# Substitutions in a nanobody against a DUF2625 protein

The target is a DUF2625 domain-containing protein from Eubacteriales.

Target sequence: MWQQLLELFEKADRPIKISEGDYTRGVYEINEIGASPESVLGAVIVNSCGIVFDNWVFVIGQSSGNYGILNFSEKMNYDSNGLLVVATDIVGGVFALNMGRFAEDQGMVWYFAPDTLEWESLEMKYSGFIAWLTQGDLSGYYSSMKWTDWRKDAESVSFGEGILIYPYLWAKECNIETASKTVVPLSEILRKNDDFSKKFGY

Starting nanobody (numbered sequentially, not by an antibody scheme): EVQLVESGGGLVQAGGSLRLSCAASGSDFSIPEVRWYRQAPGKQRELVASIEMDGDTDYVDSVKGRFTISRDNAENTLYLQMNSLKPEDTAVYYCWDSVRYSPGGHYWGQGTQVTVSS

All structures and binding outcomes here are computed predictions, not measurements.

## 1. P32G and S98P

The P32G/S98P variant is predicted to bind more strongly than the starting design and becomes the current lead. In CDR1, G32 only grazes target A131, where proline rested. In CDR3, P98 keeps serine's contact with target M124 and G128 but cannot donate its hydrogen bond to the G128 backbone.

The pose shifts: binder I31 reaches target L5 and L8, and binder E33 gains a salt bridge to target K125, while binder M53 and P103 lose some packing. A looser CDR1 and a stiffer CDR3 may allow this reseating, but the mutant cannot separate their effects.

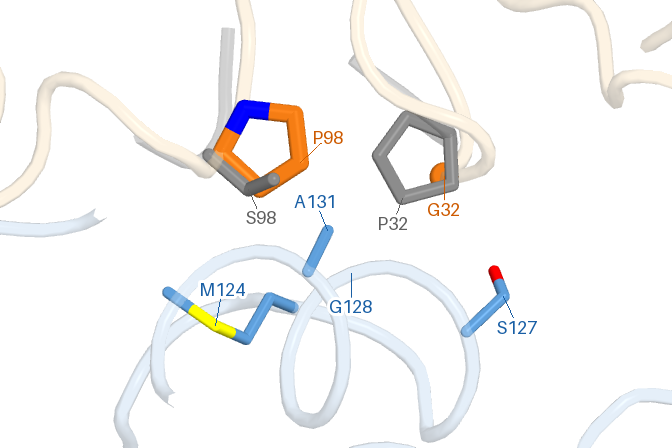
P32G and S98P near target M124, S127, G128 and A131, with old side chains gray, new ones orange and target residues blue. Each close-up shows one of several predicted models, with close polar atoms joined by dashes; the discussion ignores those that don't recur across predictions.

## 2. R35H

Carrying R35H, the binder forms a predicted interaction that roughly matches the current lead's, so R35 stays. The CDR1 arginine hydrogen-bonds to the backbone of target E123, whereas the shorter histidine merely brushes that region. Binder E33 trades its salt bridge for hydrogen bonds to target K125, S127 and G128, which may compensate.

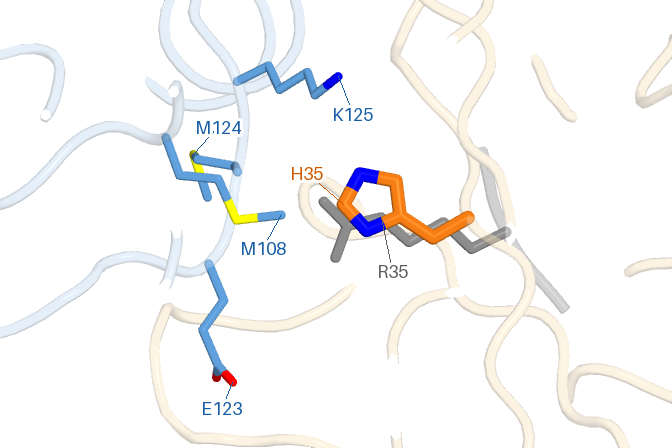
R35H beside target M108, E123, M124 and K125.

## 3. I31F

With I31F, predicted binding is enhanced, and this mutant becomes the current lead. Isoleucine touches target L5 and L8. Phenylalanine keeps L8 and extends to target I130, A131 and T134, while binder M53 picks up target M1 and Q4. The broad ring probably covers this largely nonpolar patch between helices more fully.

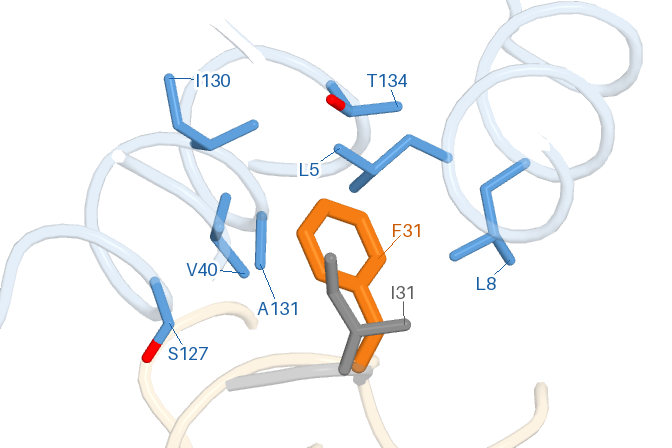
I31F among target L5, L8, I130, A131 and T134.

## 4. R35S

Think of R35S as a large downgrade to predicted binding. Serine loses the hydrogen bond to target E123 and makes no lasting contact. New interactions, binder D58 with target K125 and binder H106 with target E123, do not make up the difference. Since histidine is tolerated without that bond, the position may need enough bulk to reach the target.

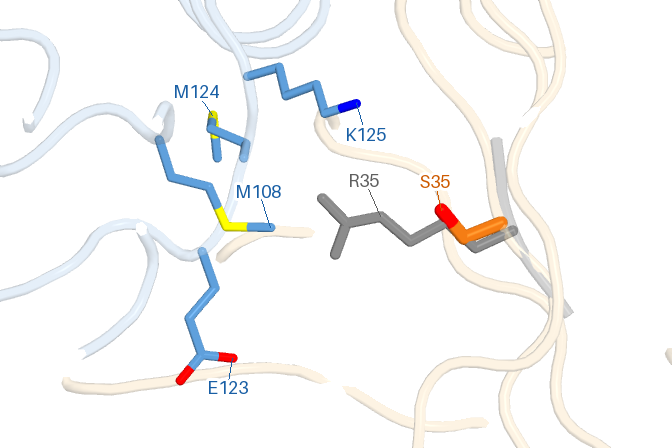
R35S beside target M108, E123, M124 and K125.

## 5. V99Q

The V99Q variant is predicted to be a weaker binder than the current lead. Valine in CDR3 lies against target A131 and Q135. Glutamine keeps only Q135, and neighboring binder P98 loses target M124. A compact nonpolar side chain seems to fit this helix face better than a long polar one.

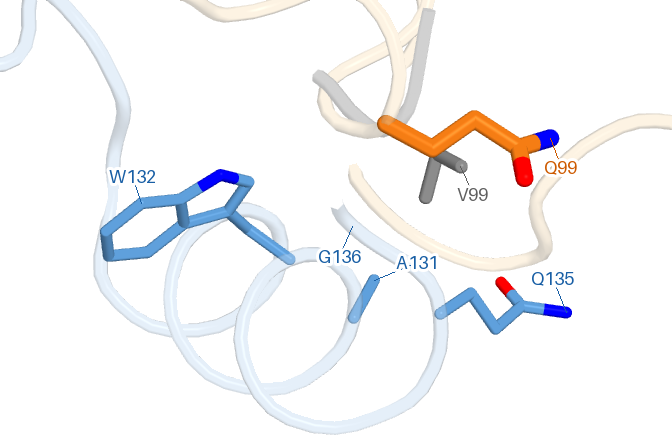
V99Q near target A131, W132 and Q135.

## 6. E33K

Carrying E33K, the binder is predicted to interact far more weakly than the current lead. Glutamate lies along target K125 and forms a salt bridge with it, while its backbone hydrogen-bonds to target S127. The mutant cannot be placed reliably, so its contacts are unknown. Setting a positive charge beside K125 is a likely cause.

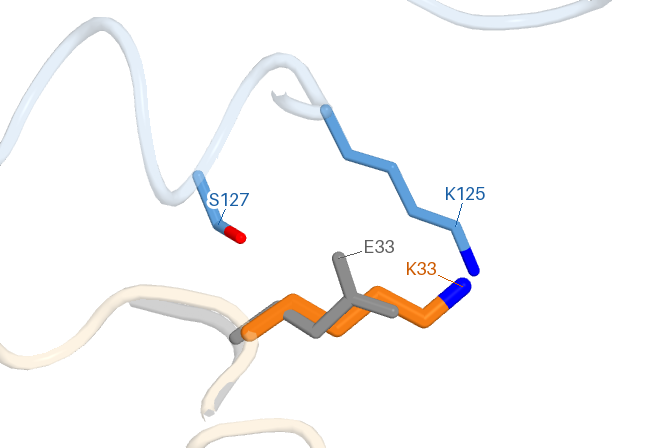
E33K laid onto the earlier design's pose, with target K125 and S127.

## 7. F31L and E33F

With F31L and E33F, predicted binding is greatly diminished. Leucine makes no consistent contact with the patch that the ring covered. F33 settles against target M124 and G128, giving up the salt bridge and backbone hydrogen bond, and binder V99 loses target A131. New packing by binder E52 and P98 does not compensate, and either substitution could drive the loss.

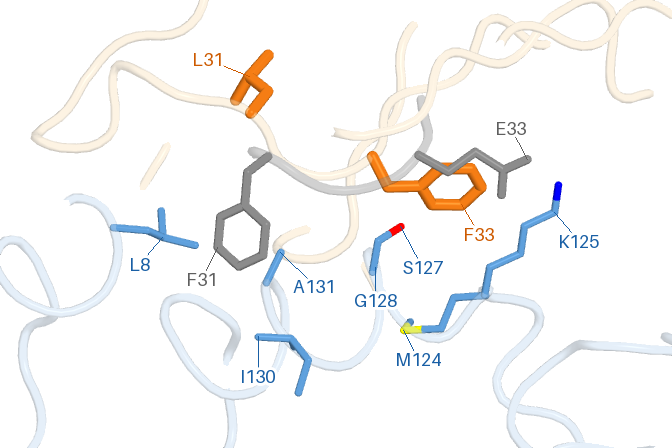
F31L and E33F near target L8, M124, K125, G128 and A131.

## 8. P98S

Think of P98S as a large step down in predicted binding. The restored serine touches target G128 but not M124, and its original hydrogen bond does not return. Binder E33 also loses its bond to target S127. Proline therefore matters in the current lead, probably by both covering M124 and restraining CDR3.

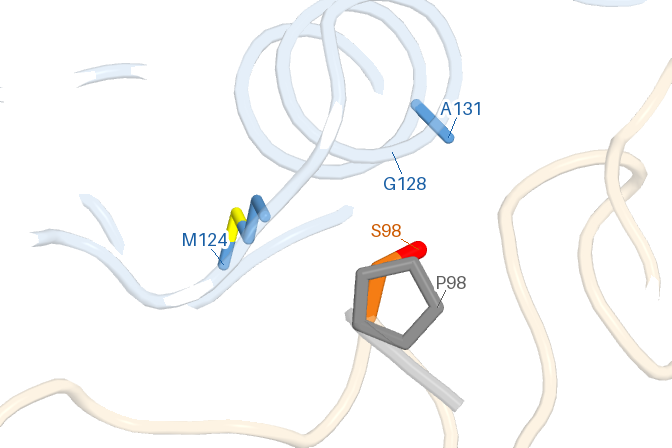
P98S beside target M124, G128 and A131.

## 9. P98R

The P98R variant is predicted to bind far more weakly than the current lead, and no trustworthy arrangement of the complex emerges. Proline sits close against target M124 and G128. A long, charged arginine plausibly finds little room there, and it also removes proline's backbone restraint.

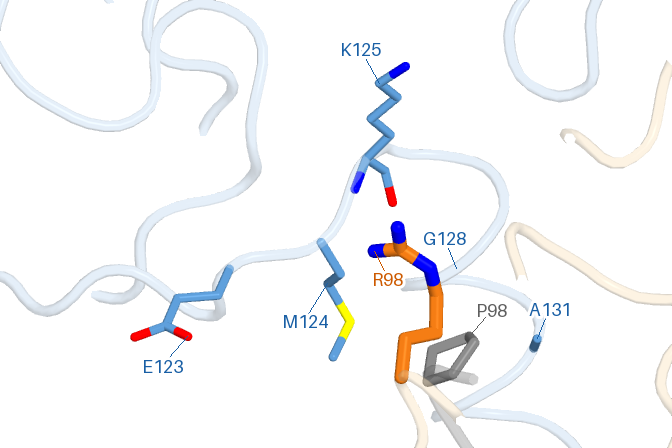
P98R near target E123, M124, K125 and G128.

## 10. E33D and V99H

Carrying E33D and V99H, the binder forms a weaker predicted interaction than the current lead. Aspartate still touches target K125 but loses the salt bridge and the backbone bond to target S127, suggesting that reach matters as well as charge. Histidine hydrogen-bonds to target Q135 but, like glutamine, gives up A131. Their separate costs are unknown.

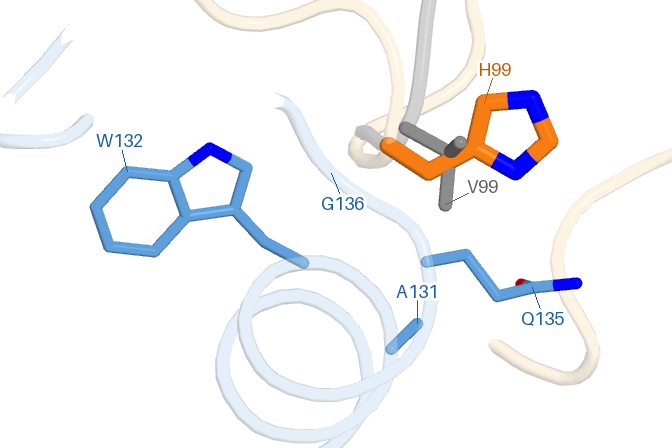
V99H near target A131, W132 and Q135.

## 11. F31I and R100F

With F31I and R100F, predicted binding is roughly preserved, and the current lead stands. Isoleucine retains only target L8 from the ring's patch. Neither residue at CDR3 position 100 engages the target steadily, though binder W96 gains target E123. Given the earlier benefit of I31F, R100F may offset a loss indirectly, but the contacts do not settle this.

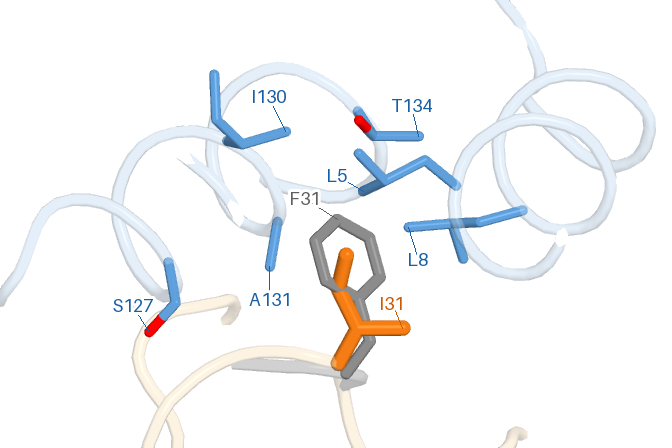
F31I among target L5, L8, I130, A131 and T134.

## 12. F31L and E33T

Think of F31L with E33T as a severe downgrade to predicted binding. Leucine reaches only target L8. Threonine, short and uncharged, skims target S127 and G128 and forms no salt bridge. Binder M53 and V99 also lose contacts. The nonpolar and ionic anchors of CDR1 are disturbed together, so neither can be blamed alone.

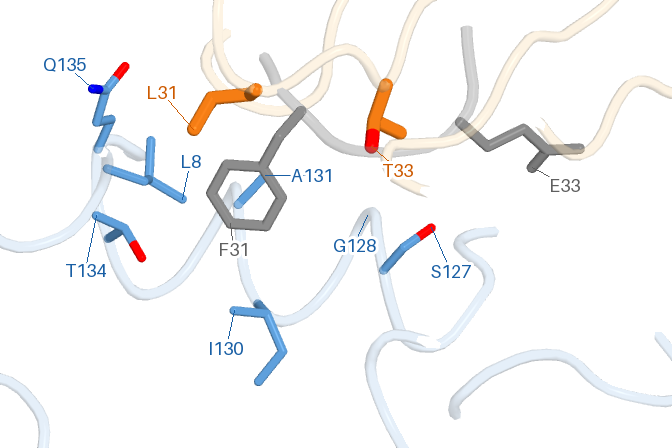
F31L and E33T near target L8, S127, G128, I130 and A131.

## 13. P98Y and P103I

The P98Y/P103I variant is predicted to be a far weaker binder than the current lead, and its placement is too uncertain to assign contacts. Both CDR3 prolines are removed: P98 from against target M124 and G128, and P103 from against target Y141. Crowding by tyrosine or a changed loop shape could be responsible.

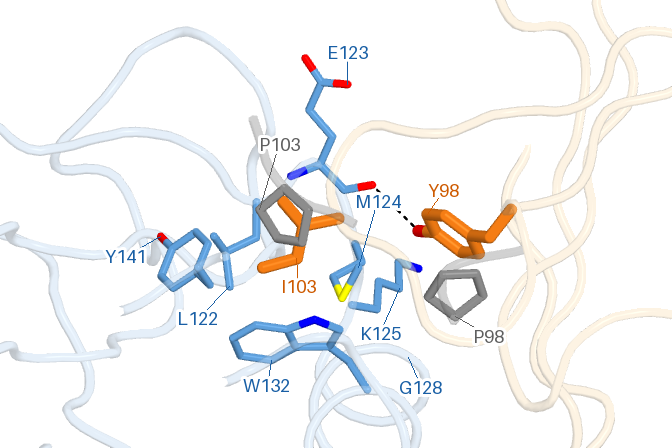
P98Y and P103I near target M124, G128, W132 and Y141.

## 14. P98M

Carrying P98M, the binder is predicted to interact far more weakly than the current lead, again without a dependable pose. Methionine is nonpolar, so greasiness alone apparently cannot replace proline against target M124 and G128. With small, charged and hydrophobic replacements all faring poorly, the compact, rigid ring is the likely requirement.

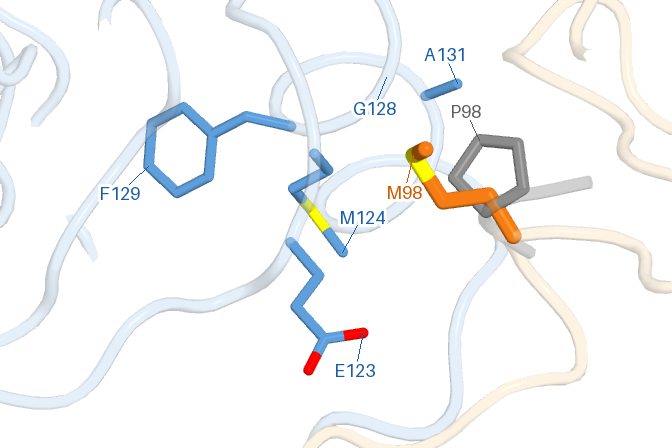
P98M near target M124, G128, F129 and A131.

## 15. Y101L

With Y101L, predicted binding is greatly enhanced, and this mutant becomes the current lead. The CDR3 tyrosine has no persistent target contact, whereas leucine nestles against target W132 and Y141. The smaller aliphatic side chain probably fits against these aromatics where tyrosine cannot. The backbones of binder F29 and F31 also gain hydrogen bonds to target Q135, and binder W96 reaches target E123.

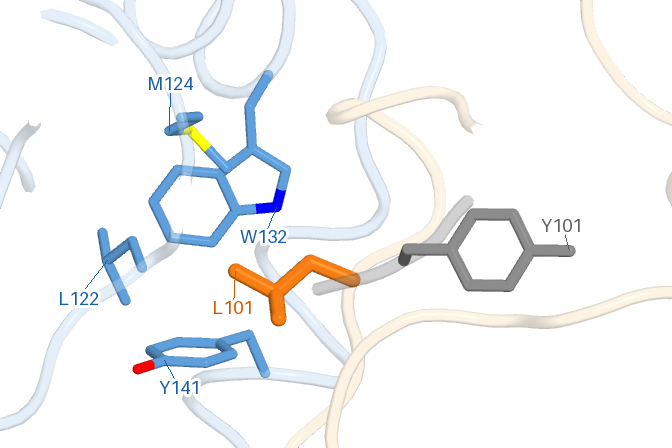
Y101L with target L122, M124, W132 and Y141, the earlier binder laid onto the mutant's pose.

## 16. F29L and P103K

Think of F29L with P103K as about neutral for predicted binding; neither is carried forward. In CDR1, L29 loses the backbone bond to target Q135, as does binder F31, but binder D28 forms one instead. Lysine only skirts target G140 and Y141, where proline rested, while binder L101 gains target L122. Gains and losses appear to balance.

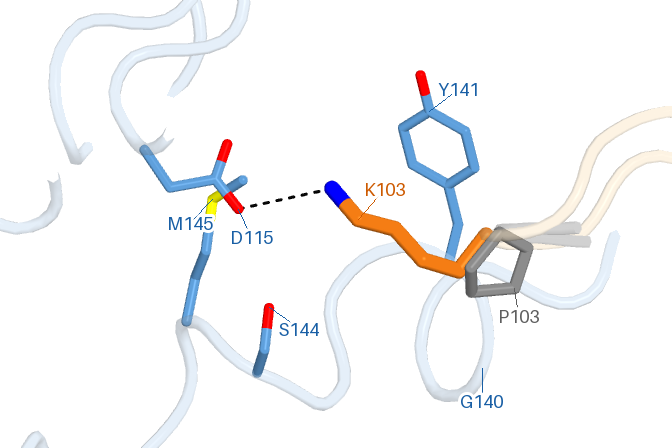
P103K near target D115, G140, Y141 and S144.

## The final design

The best design overall is mutant 15, which carries I31F, P32G, S98P and Y101L. It is predicted to bind far more strongly than the starting nanobody, with a confidently modelled interface.

Final sequence: EVQLVESGGGLVQAGGSLRLSCAASGSDFSFGEVRWYRQAPGKQRELVASIEMDGDTDYVDSVKGRFTISRDNAENTLYLQMNSLKPEDTAVYYCWDPVRLSPGGHYWGQGTQVTVSS

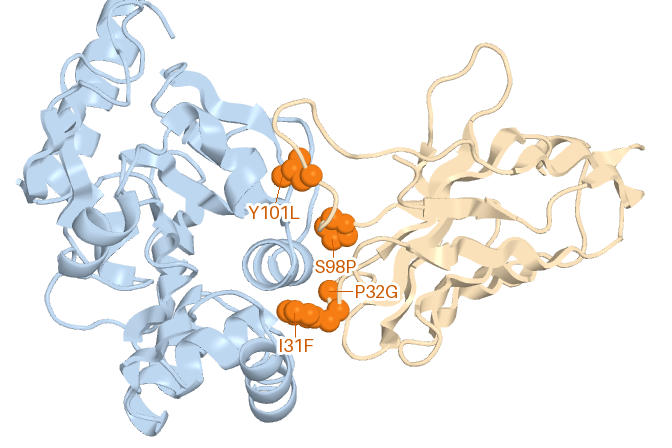
The final complex, with the target pale blue, the binder pale orange and the side chains that differ from the start as orange spheres.

## What the target wants from a binder

The predictions favor well-fitted nonpolar side chains around the target helix running from S127 to Q135. Binder position 31 does best with phenylalanine, which spans that helix and target L5 and L8, although isoleucine is tolerated alongside R100F. Position 98 favors proline against target M124 and G128, position 99 valine against target A131, and position 101 leucine against target W132 and Y141. Binder M53 and W96 add packing, and G32 accompanies P98, but none of these three is tested alone.

Polar contacts flank this core. The predictions favor glutamate at binder position 33, paired with target K125, and arginine or histidine at 35, near target E123. Binder E52 hydrogen-bonds to target S127, and the CDR1 backbone to target Q135. Positions 29, 100 and 103 appear more permissive, though only paired substitutions support this.

The predictions argue against replacing P98, shrinking position 35 to serine, or putting a larger polar residue at 99. They also disfavor a positive charge at 33, and every mutant that gives up that glutamate fares worse.